The binder covers a patch of strands and loops on a fibronectin type-III domain-containing protein from Robiginitalea, a surface where aromatic rings and prolines lie among polar and acidic side chains. All structures and outcomes here come from computational prediction, and binding was never measured.

Target sequence: MLVFGWLLVSCGSDDSPKVPPAVSLAYPENNSECTTGISRSETTSEVEFRWADTPHAVRYELTVRNLQTNVTENVITSGLSASLVLEKGTAYSWNVIARSESGMDGPAGGAWQFFNAGSALTYPPFPAQHKDPVSGETVTPDASGEVTLRWDGADADNDLVEFEIYFGTDASNLSLEQTVGSGQLSLVVPVQSGGVYYWEILSRDSEGNTSRSGVSSFRVF

Starting binder, a helical minibinder of 89 residues: QENEVEKKMKKYMKYLEKMMKSFGFTDEEKKELKKMMKKMVKKVKELEKELKKKGKNNEDSAFLILMKMRQMAKKIVAVMHKMKEKNQQ

A model of the two together, with the target as the first chain:
Amino acid sequence: MLVFGWLLVSCGSDDSPKVPPAVSLAYPENNSECTTGISRSETTSEVEFRWADTPHAVRYELTVRNLQTNVTENVITSGLSASLVLEKGTAYSWNVIARSESGMDGPAGGAWQFFNAGSALTYPPFPAQHKDPVSGETVTPDASGEVTLRWDGADADNDLVEFEIYFGTDASNLSLEQTVGSGQLSLVVPVQSGGVYYWEILSRDSEGNTSRSGVSSFRVF
Amino acid sequence: QENEVEKKMKKYMKYLEKMMKSFGFTDEEKKELKKMMKKMVKKVKELEKELKKKGKNNEDSAFLILMKMRQMAKKIVAVMHKMKEKNQQ
């Protein structure tokens, strides 16, 4: 005697509520400095927020909180972006919650934060510091007729990418001697006895901003 | 224990003092730059006090303070470059 039962499975639709997942945030990036905002006044810029398309979502709620004042702004949209006019020179946190057509809210993901600088930075990096020769010093070249230039280039923010070393006998018209990576803090240069030489270092950061060390000098025996 | 904000402030002040020496500014120019540096310290301390009063004593508060400090320090460096350019006219 065979005992079997067929479970009749209805092919009807699944009536379970569809809850959107946490929204993946895109821009501004977490822990970043935002410089792409459109200036709207001396103290404000318009920042665009972007996030990923999220399953089961028909609407999104963007929440943006000023980290200094705790004031929040909320925007509801069916799109994948929204813009807000924000204060420059302060930080914000933000998050997006998806909502289904049935009104089910997805979970909050982790909030992101950023600093609203307001525009593309024109602030120079911290300049390099001359170490050797000390400005105005008379030096003896090495056995090969060369002098080692030494500097300190450590940036407080550690974002330097290169140095350009300018060198010559005319303080107002120096020539590029060499470009080196930010880890190189010395350069050997040829000299002639009795010569007076001038040098300057241009530092460059990862965003292309530059600064000059100022001109240093030395004389060769 | 010295917190992250205090450590970074000391680092920026040290760099700004070194840069002021490197550029060879006059006593009057140094006085103006030191005034800006003192203003930076004052503003950072005021912000710390404001956030503590609002019950915000966490890593998100540190992010805001550190980023404002960075911006102020970079502005001072930019002023140093402008002063140097004017002295060459």
């Amino acid at each position: 005697m065979l005992v079997f039962g067929w479970l009749l499975v209805s092919c009807g639709s699944d009536d379970s509520p569809k809850v959107p997942p946490a929204v993946s945030l895109a821009y501004p990036e977490n822990n970043s400095e935002c410089t792409t905002g459109i200036s709207r006044s001396e103290t404000t810029s318009e920042v665009e927020f972007r996030w990923a398309d999220t399953p089961h979502a028909v609407r999104y709620e963007l929440t943006v909180r000023n980290l200094q004042t705790n004031v929040t702004e909320n925007v509801i949209t069916s799109g994948l972006s929204a813009s807000l006019v924000l204060e420059k020179g302060t930080a914000y946190s933000w998050n997006v919650i998806a909502r289904s057509e049935s009104g089910m809210d997805g979970p909050a993901g982790g909030a992101w934060q950023f600093f609203n600088a307001g525009s593309a930075l024109t602030y120079p990096p911290f300049p390099a510091q001359h170490k050797d020769p000390v400005s105005g010093e008379t030096v003896t070249p090495d056995a090969s007729g060369e002098v080692t230039l030494r500097w300190d280039g450590a940036d407080a923010d550690n974002d330097l990418v290169e140095f350009e070393i300018y060198f010559g006998t005319d303080a107002s018209n120096l020539s590029l001697e060499q470009t080196v990576g930010s880890g190189q803090l010395s350069l050997v240069v040829p000299v002639q006895s009795g010569g007076v030489y001038y040098w300057e270092i241009l530092s460059r950061d990862s965003e292309g901003n530059t600064s000059r060390s100022g001109v240093s000098s030395f004389r060769v025996f | 224990q010295e917190n992250e904000v205090e450590k970074k402030m000391k680092k920026y002040m040290k760099y700004l003092e070194k840069m002021m020496k490197s550029f060879g500014f006059t006593d009057e120019e140094k006085k103006e730059l030191k005034k800006m540096m003192k203003k930076m310290v004052k503003k950072v301390k005021e912000l710390e006090k404001e956030l503590k009063k609002k019950g915000k004593n966490n890593e998100d508060s540190a992010f805001l303070i550190l980023m404002k400090m960075r911006q102020m320090a970079k502005k001072i460096v930019a002023v140093m470059h402008k002063m140097k350019e004017k002295n060459q006219q």

## Variant 1: M19Q/E50N/D60E/M67F

In the starting binder, M19 rests on target P127, E50 hydrogen-bonds to Q68, D60 grazes L67 and Q113, and M67 lies against E33 and F115. With the edits, predicted binding is stronger, and this becomes the best design so far. Binder Q19 and N50 have no lasting contacts, while E60 forms a salt bridge with target R65 and packs against L67. F67 keeps the methionine's partners. The new charge pair or an aromatic ring beside target F115 may help, but neither is tested alone.

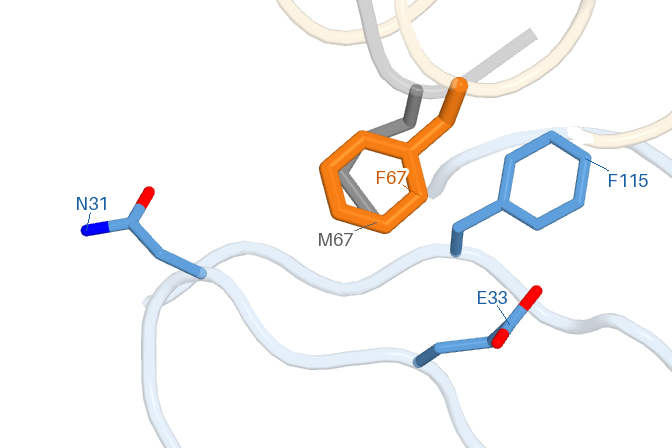
M67F beside target N31, E33 and F115, with the old side chain gray, the new one orange and target residues blue. Throughout, dashed lines are the polar contacts of just the one model drawn; a bond that most other predictions lack is treated as absent in the text.

## Variant 2: K8N/L64F

Binder K8 only brushes target A156 and D157, whereas L64, in the third helix, sits against Q68, T90 and A91. Predicted binding is weaker, so both edits are dropped. N8 makes no stable contact. F64 adds target F115 to its neighbors, but binder L47 loses Q68, suggesting that the larger ring disturbs nearby packing.

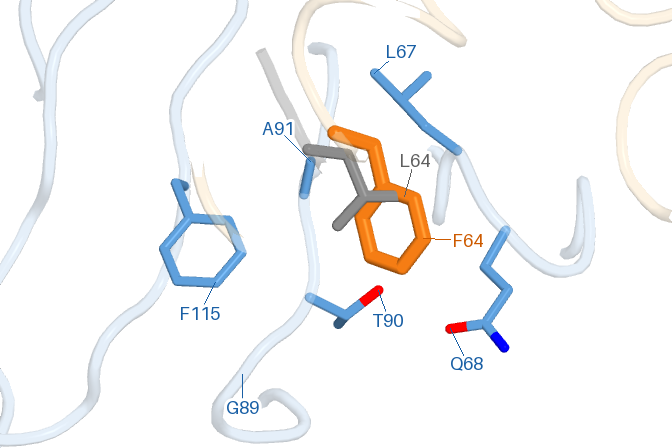
L64F with target L67, Q68, G89, T90, A91 and F115.

## Variant 3: Y12Q/L47Q

Binder Y12, in the first helix, packs against target F126 and hydrogen-bonds to D157; L47, in the second, leans on Q68. The variant has much weaker predicted binding and is discarded. Q47 hydrogen-bonds to target Q68, but Q12 loses both of the tyrosine's interactions. That is the likelier cost, since tyrosine offers a ring for the aromatic neighbor and a hydroxyl for the acid.

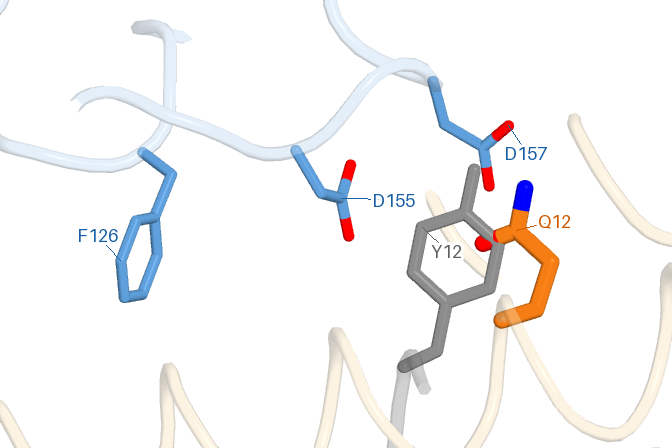
Y12Q with target F126, D155 and D157.

## Variant 4: K56F/E60D/L64V

Binder K56, in a loop, skims target L67 through N70. E60 pairs with R65, and L64 contacts Q68, T90 and A91. Binding is predicted to be far weaker, and the edits are not kept. F56 settles against the stretch that lysine skimmed, and D60 retains the salt bridge. V64 trades target T90 for L67, while binder L47 loses Q68. Valine, shorter and less suited to helices, may fill the site poorly, though the contacts do not clearly explain so large a loss.

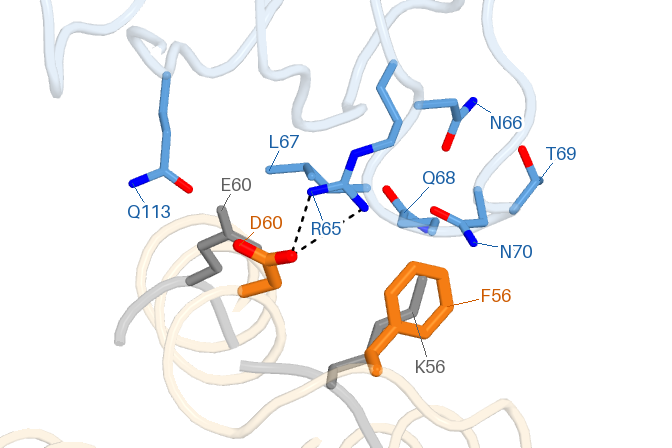
K56F/E60D with target R65 through N70 and Q113.

## Variant 5: K54E/A78S

Binder K54 lies at the fringe of target Q68 and T69, and A78 touches Y123. Predicted binding is essentially unchanged, so the best design so far stands. E54 remains peripheral and S78 still meets target Y123. A charge reversal at the rim and a small polar replacement for alanine both appear tolerated.

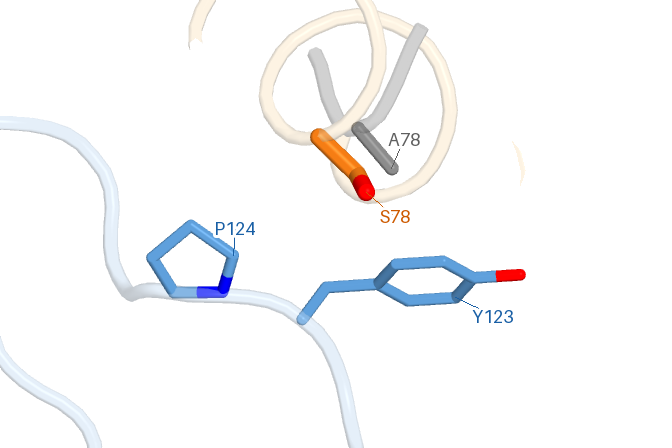
A78S beside target Y123 and P124.

## Variant 6: K8L/E60W/R70L

Binder K8 is marginal, near target A156 and D157, and E60 pairs with R65. R70, in the third helix, forms salt bridges with E33, D157 and D159. Predicted binding is much weaker, and the variant is set aside. The model cannot place it reliably, so its contacts are unknown. Leucine cannot balance the acidic cluster as arginine does, which is a plausible cause, although the bulk of W60 could also interfere.

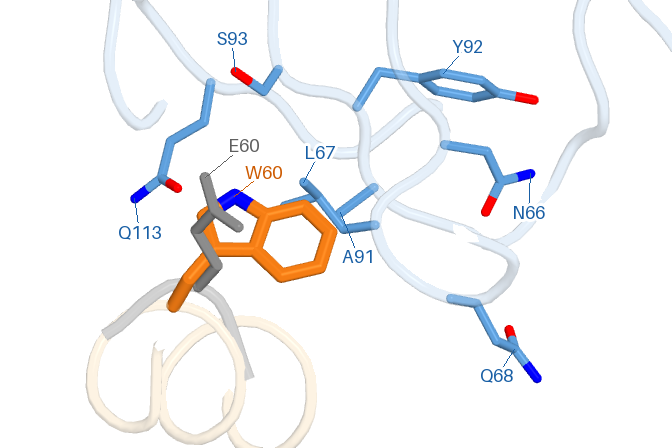
E60W, laid onto the earlier design's pose, near target L67, Q68, A91 and Q113.

## Variant 7: K8F/K11D

Both binder lysines sit in the first helix and make only glancing contact, K8 with target A156 and D157, and K11 with A156. The result is weaker predicted binding, and neither edit is retained. F8 and D11 do not engage the target consistently. Contacts explain little here, but losing positive charge and adding an acid near an acidic loop may be unfavorable.

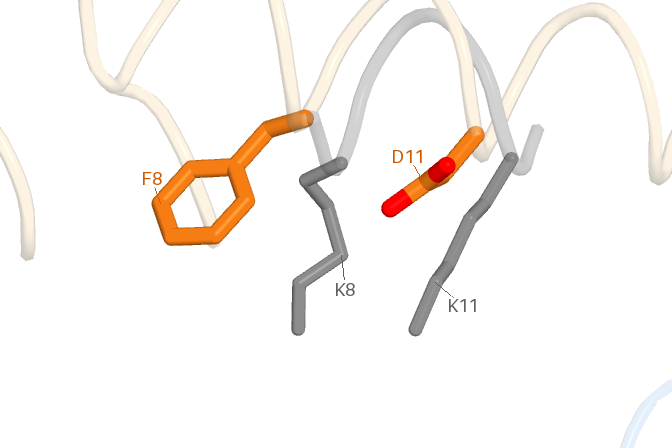
K8F/K11D, with the old binder laid onto the new pose and no target residue close enough to draw.

## Variant 8: K56Q/K68E

Binder K56 skirts target L67 through N70, while K68 hydrogen-bonds to the G89 backbone and lies along T90 and F115. Predicted binding weakens, leaving the best design so far in place. Q56 gains hydrogen bonds to target N70 and the L67 backbone, but E68 hardly reaches the lysine's partners. Binder Y12 also loses its bond to D157, and L47 its contact with Q68. Glutamate cannot donate a hydrogen bond to a backbone carbonyl, which may contribute to the decline.

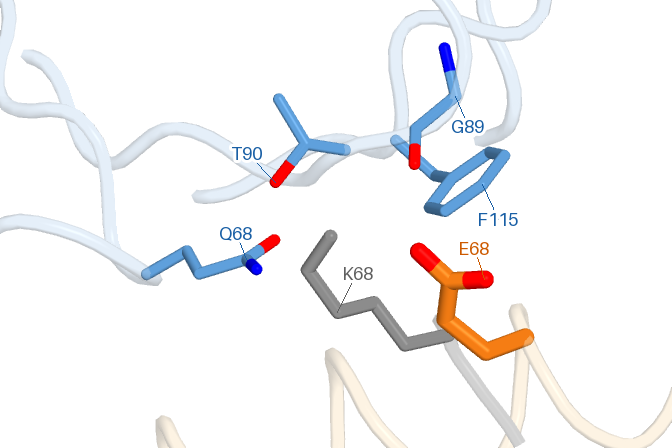
K68E with target Q68, G89, T90 and F115.

## Variant 9: K54Q/A73M

Binder K54 has only faint contact with target Q68 and T69, as does A73 with F126. There is no appreciable change in predicted binding, and the edits are not adopted. Q54 stays at the rim and M73 packs against target F126, while binder K56 now lies near the like-charged R65. The added packing may be worth little, or repulsion may offset it.

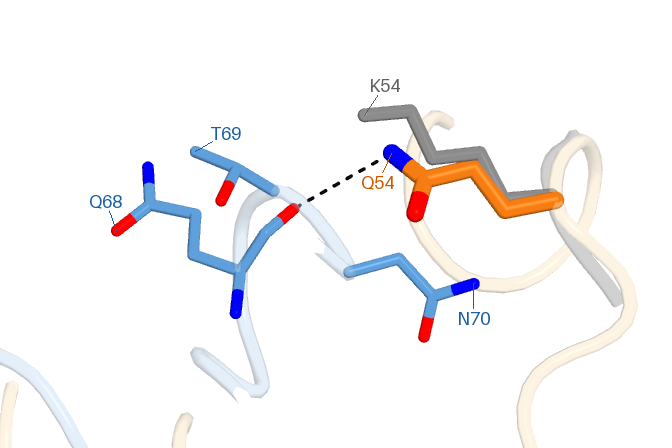
K54Q near target Q68, T69 and N70.

## Variant 10: F63K/Q71L

In the binder's third helix, F63 nestles among target N31, A91, Q113, F114 and F115, and Q71 rests on F115. This pair is predicted to bind far more weakly and is abandoned. No trustworthy arrangement of the complex emerges. Putting a charged side chain where a ring filled a partly hydrophobic site is the more likely cause.

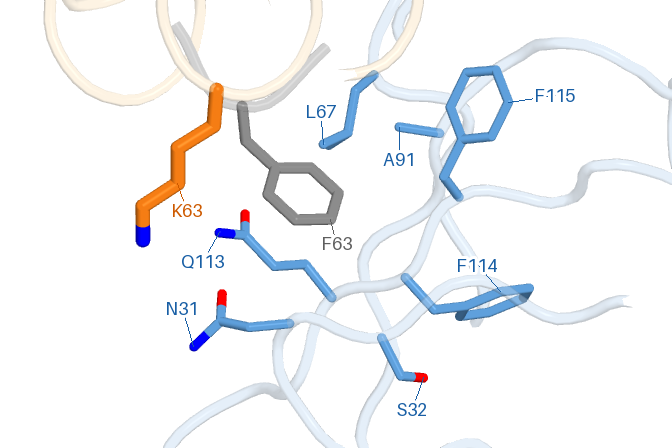
F63K, laid onto the earlier design's pose, among target N31, A91, Q113, F114 and F115.

## Variant 11: F63Y/R70Q/A78S

Binder F63 occupies the site beside target F114 and F115, R70 pairs with E33, D157 and D159, and A78 meets Y123. Predicted binding falls sharply, so nothing carries forward. The binder's placement is too uncertain to assign contacts. Because A78S was tolerated in variant 5, suspicion falls on the added hydroxyl at 63, the lost charge at 70, or both.

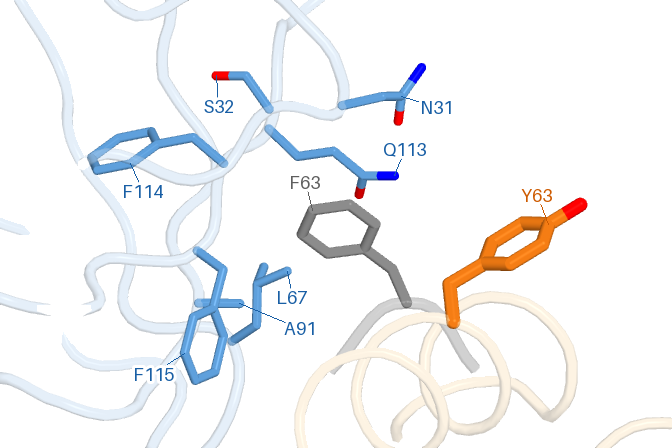
F63Y, laid onto the earlier design's pose, among target N31, A91, Q113, F114 and F115.

## Variant 12: K11W/L51I/L64V/K74F

Binder K11 grazes target A156, L51 grazes L67 and Q68, and L64 packs against Q68, T90 and A91. K74 lies on Y123 and forms a salt bridge with D159. Much weaker binding is predicted, and the edits are discarded. The binder shifts, with W11 on target A154 and A156, I51 out of steady contact, V64 on L67 and Q68, and F74 on P124 and F126. The new aromatic packing may fail to make up for the lost salt bridge and the loss of target A91 at binder position 64.

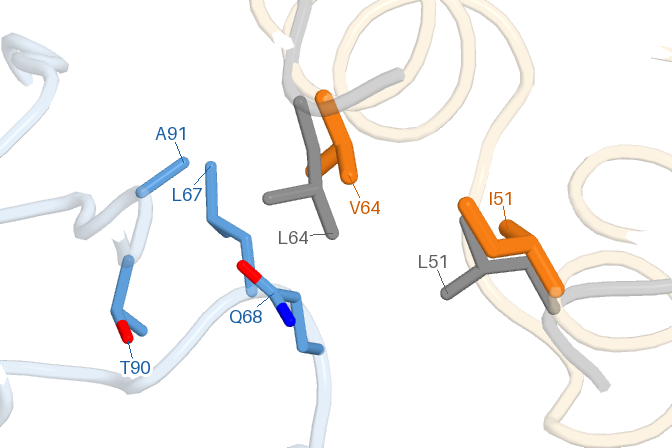
L64V/L51I with target L67, Q68, T90 and A91.

## Variant 13: K18R/E60Q/K74M

Binder K18 has no persistent partner, while E60 pairs with target R65, and K74 with D159 alongside Y123. Predicted binding is far weaker, and the best design so far is unchanged. The model finds no dependable binding position. Both salt bridges are removed together, so their effects cannot be separated, but a neutral residue at 74 again accompanies a large loss.

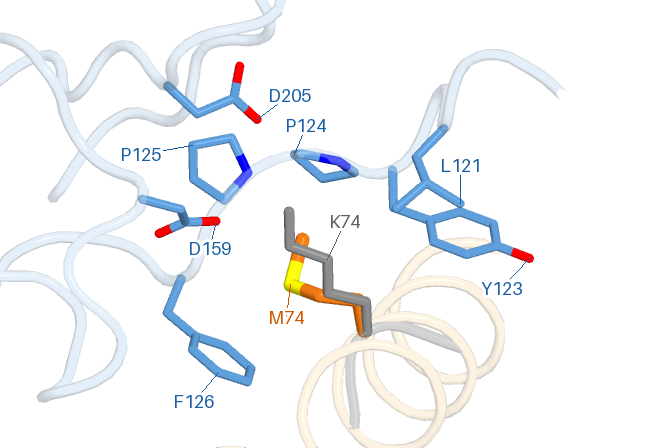
K74M, laid onto the earlier design's pose, near target Y123, F126, D159 and D205.

## Variant 14: L16Q/K18N/K68R/K75S

Binder L16 and K18 lack regular target contacts. K68 bonds to the target G89 backbone and packs against T90 and F115, and K75 rests on Y123. The edits greatly weaken predicted binding and are dropped. With no credible pose, the cause is unresolved. Arginine may fit position 68 poorly, serine may be too short for target Y123, or Q16 may loosen the binder's own fold.

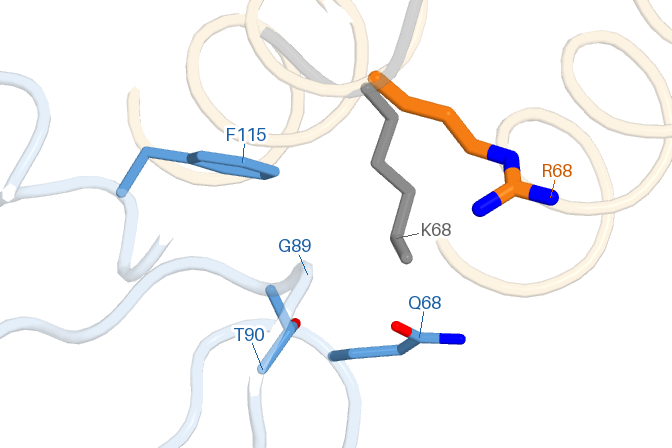
K68R, laid onto the earlier design's pose, with target Q68, G89, T90 and F115.

## Variant 15: E60T/K74R/H81N

Binder E60 pairs with target R65 and touches L67, K74 engages Y123 and D159, and H81 rests on P124. Predicted binding is stronger, making this the best design so far.

The binder shifts, and R74 forms salt bridges with target D157, D159 and D205. It also hydrogen-bonds to the Y123 and P124 backbone and packs against L121, Y123 and P125. Arginine's broad guanidinium group can serve several acceptors at once, making it the likeliest contributor, though it is not tested alone. T60 and N81 make only light contact, so the bridge to target R65 is dispensable here. Binder L16 and Q19 now reach F126 and P127 respectively, while F63 withdraws from A91, Q113 and F114.

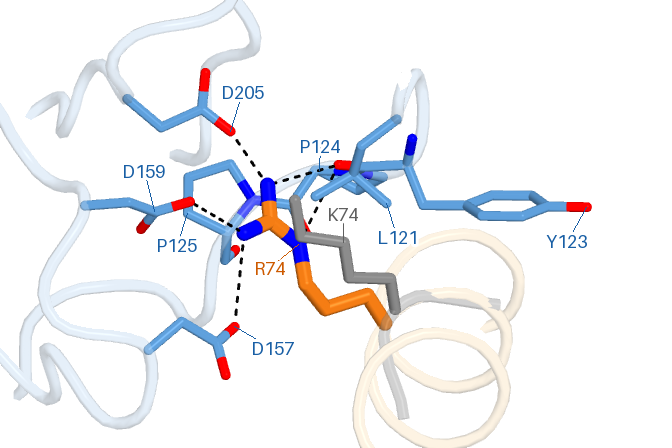
K74R, with the old binder laid onto the new pose, beside target L121, Y123, P124, P125, D157, D159 and D205.

## Variant 16: Q71L/K84Y

Binder Q71 now lies against target F115 and Y123, and K84, late in the third helix, just reaches R212. The pair gives stronger predicted binding and is kept. L71 retains both aromatic neighbors, which should suit a hydrocarbon side chain better than an amide, and Y84 packs against target G214. Binder Y15 also gains a hydrogen bond to D152, and F23 meets S213. Either edit may account for the gain, but the result suggests that F63K was the liability in variant 10.

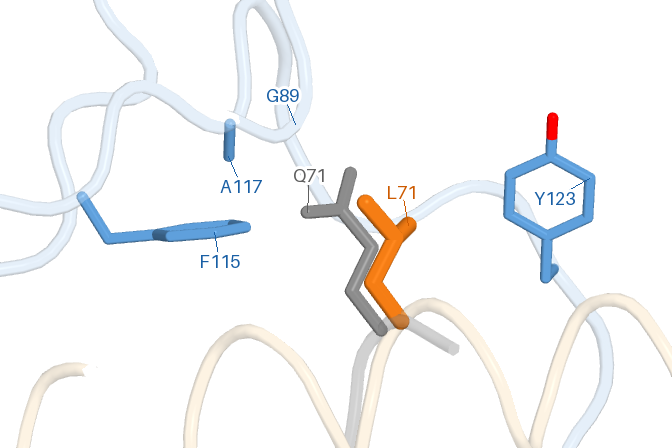
Q71L with target G89, F115, A117 and Y123.

## The resulting design

Variant 16 is the best overall, with a confidently modelled interface and much stronger predicted binding than the start. Relative to the starting binder, it carries M19Q/E50N/D60T/M67F/Q71L/K74R/H81N/K84Y.

Final sequence: QENEVEKKMKKYMKYLEKQMKSFGFTDEEKKELKKMMKKMVKKVKELEKNLKKKGKNNETSAFLILFKMRLMARKIVAVMNKMYEKNQQ

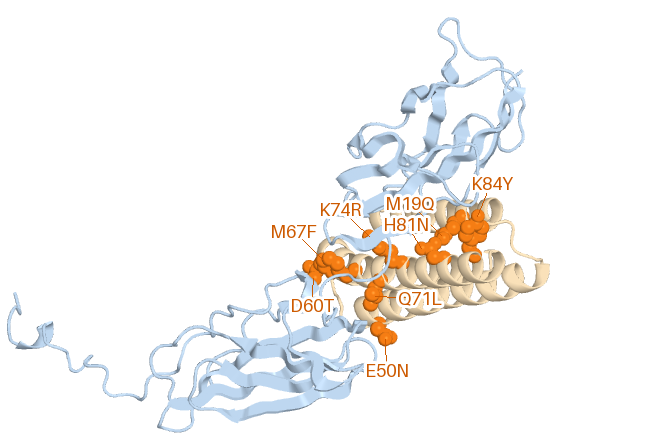
The whole final complex, with the target pale blue, the binder pale orange and side chains that differ from the start as orange spheres.

## What the predictions favor

Although edits were always made in groups, the predictions favor a third helix that brings positive charge to the target's acidic cluster. In the final model, binder R74 engages D157, D159 and D205 and nearby backbone, while R70 pairs with E33. Hydrophobic binder residues L64, F67 and L71 cover target F115, and K68 bonds to the G89 backbone. Phenylalanine remains the preferred residue tried at binder position 63, although it finally contacts only target N31. From the first helix, Y12 and Y15 pack against target F126 and hydrogen-bond to D157 and D152, respectively.

The changes to avoid are those that accompany weaker predicted binding: neutral residues at binder positions 70 or 74, glutamine for Y12, lysine or tyrosine for F63, valine or phenylalanine for L64, and glutamate or arginine for K68. Keeping lysine at 8 and 11, near the acidic loop, also seems prudent. Positions 54, 73 and 78 appear more permissive, and an added contact does not by itself imply stronger predicted binding.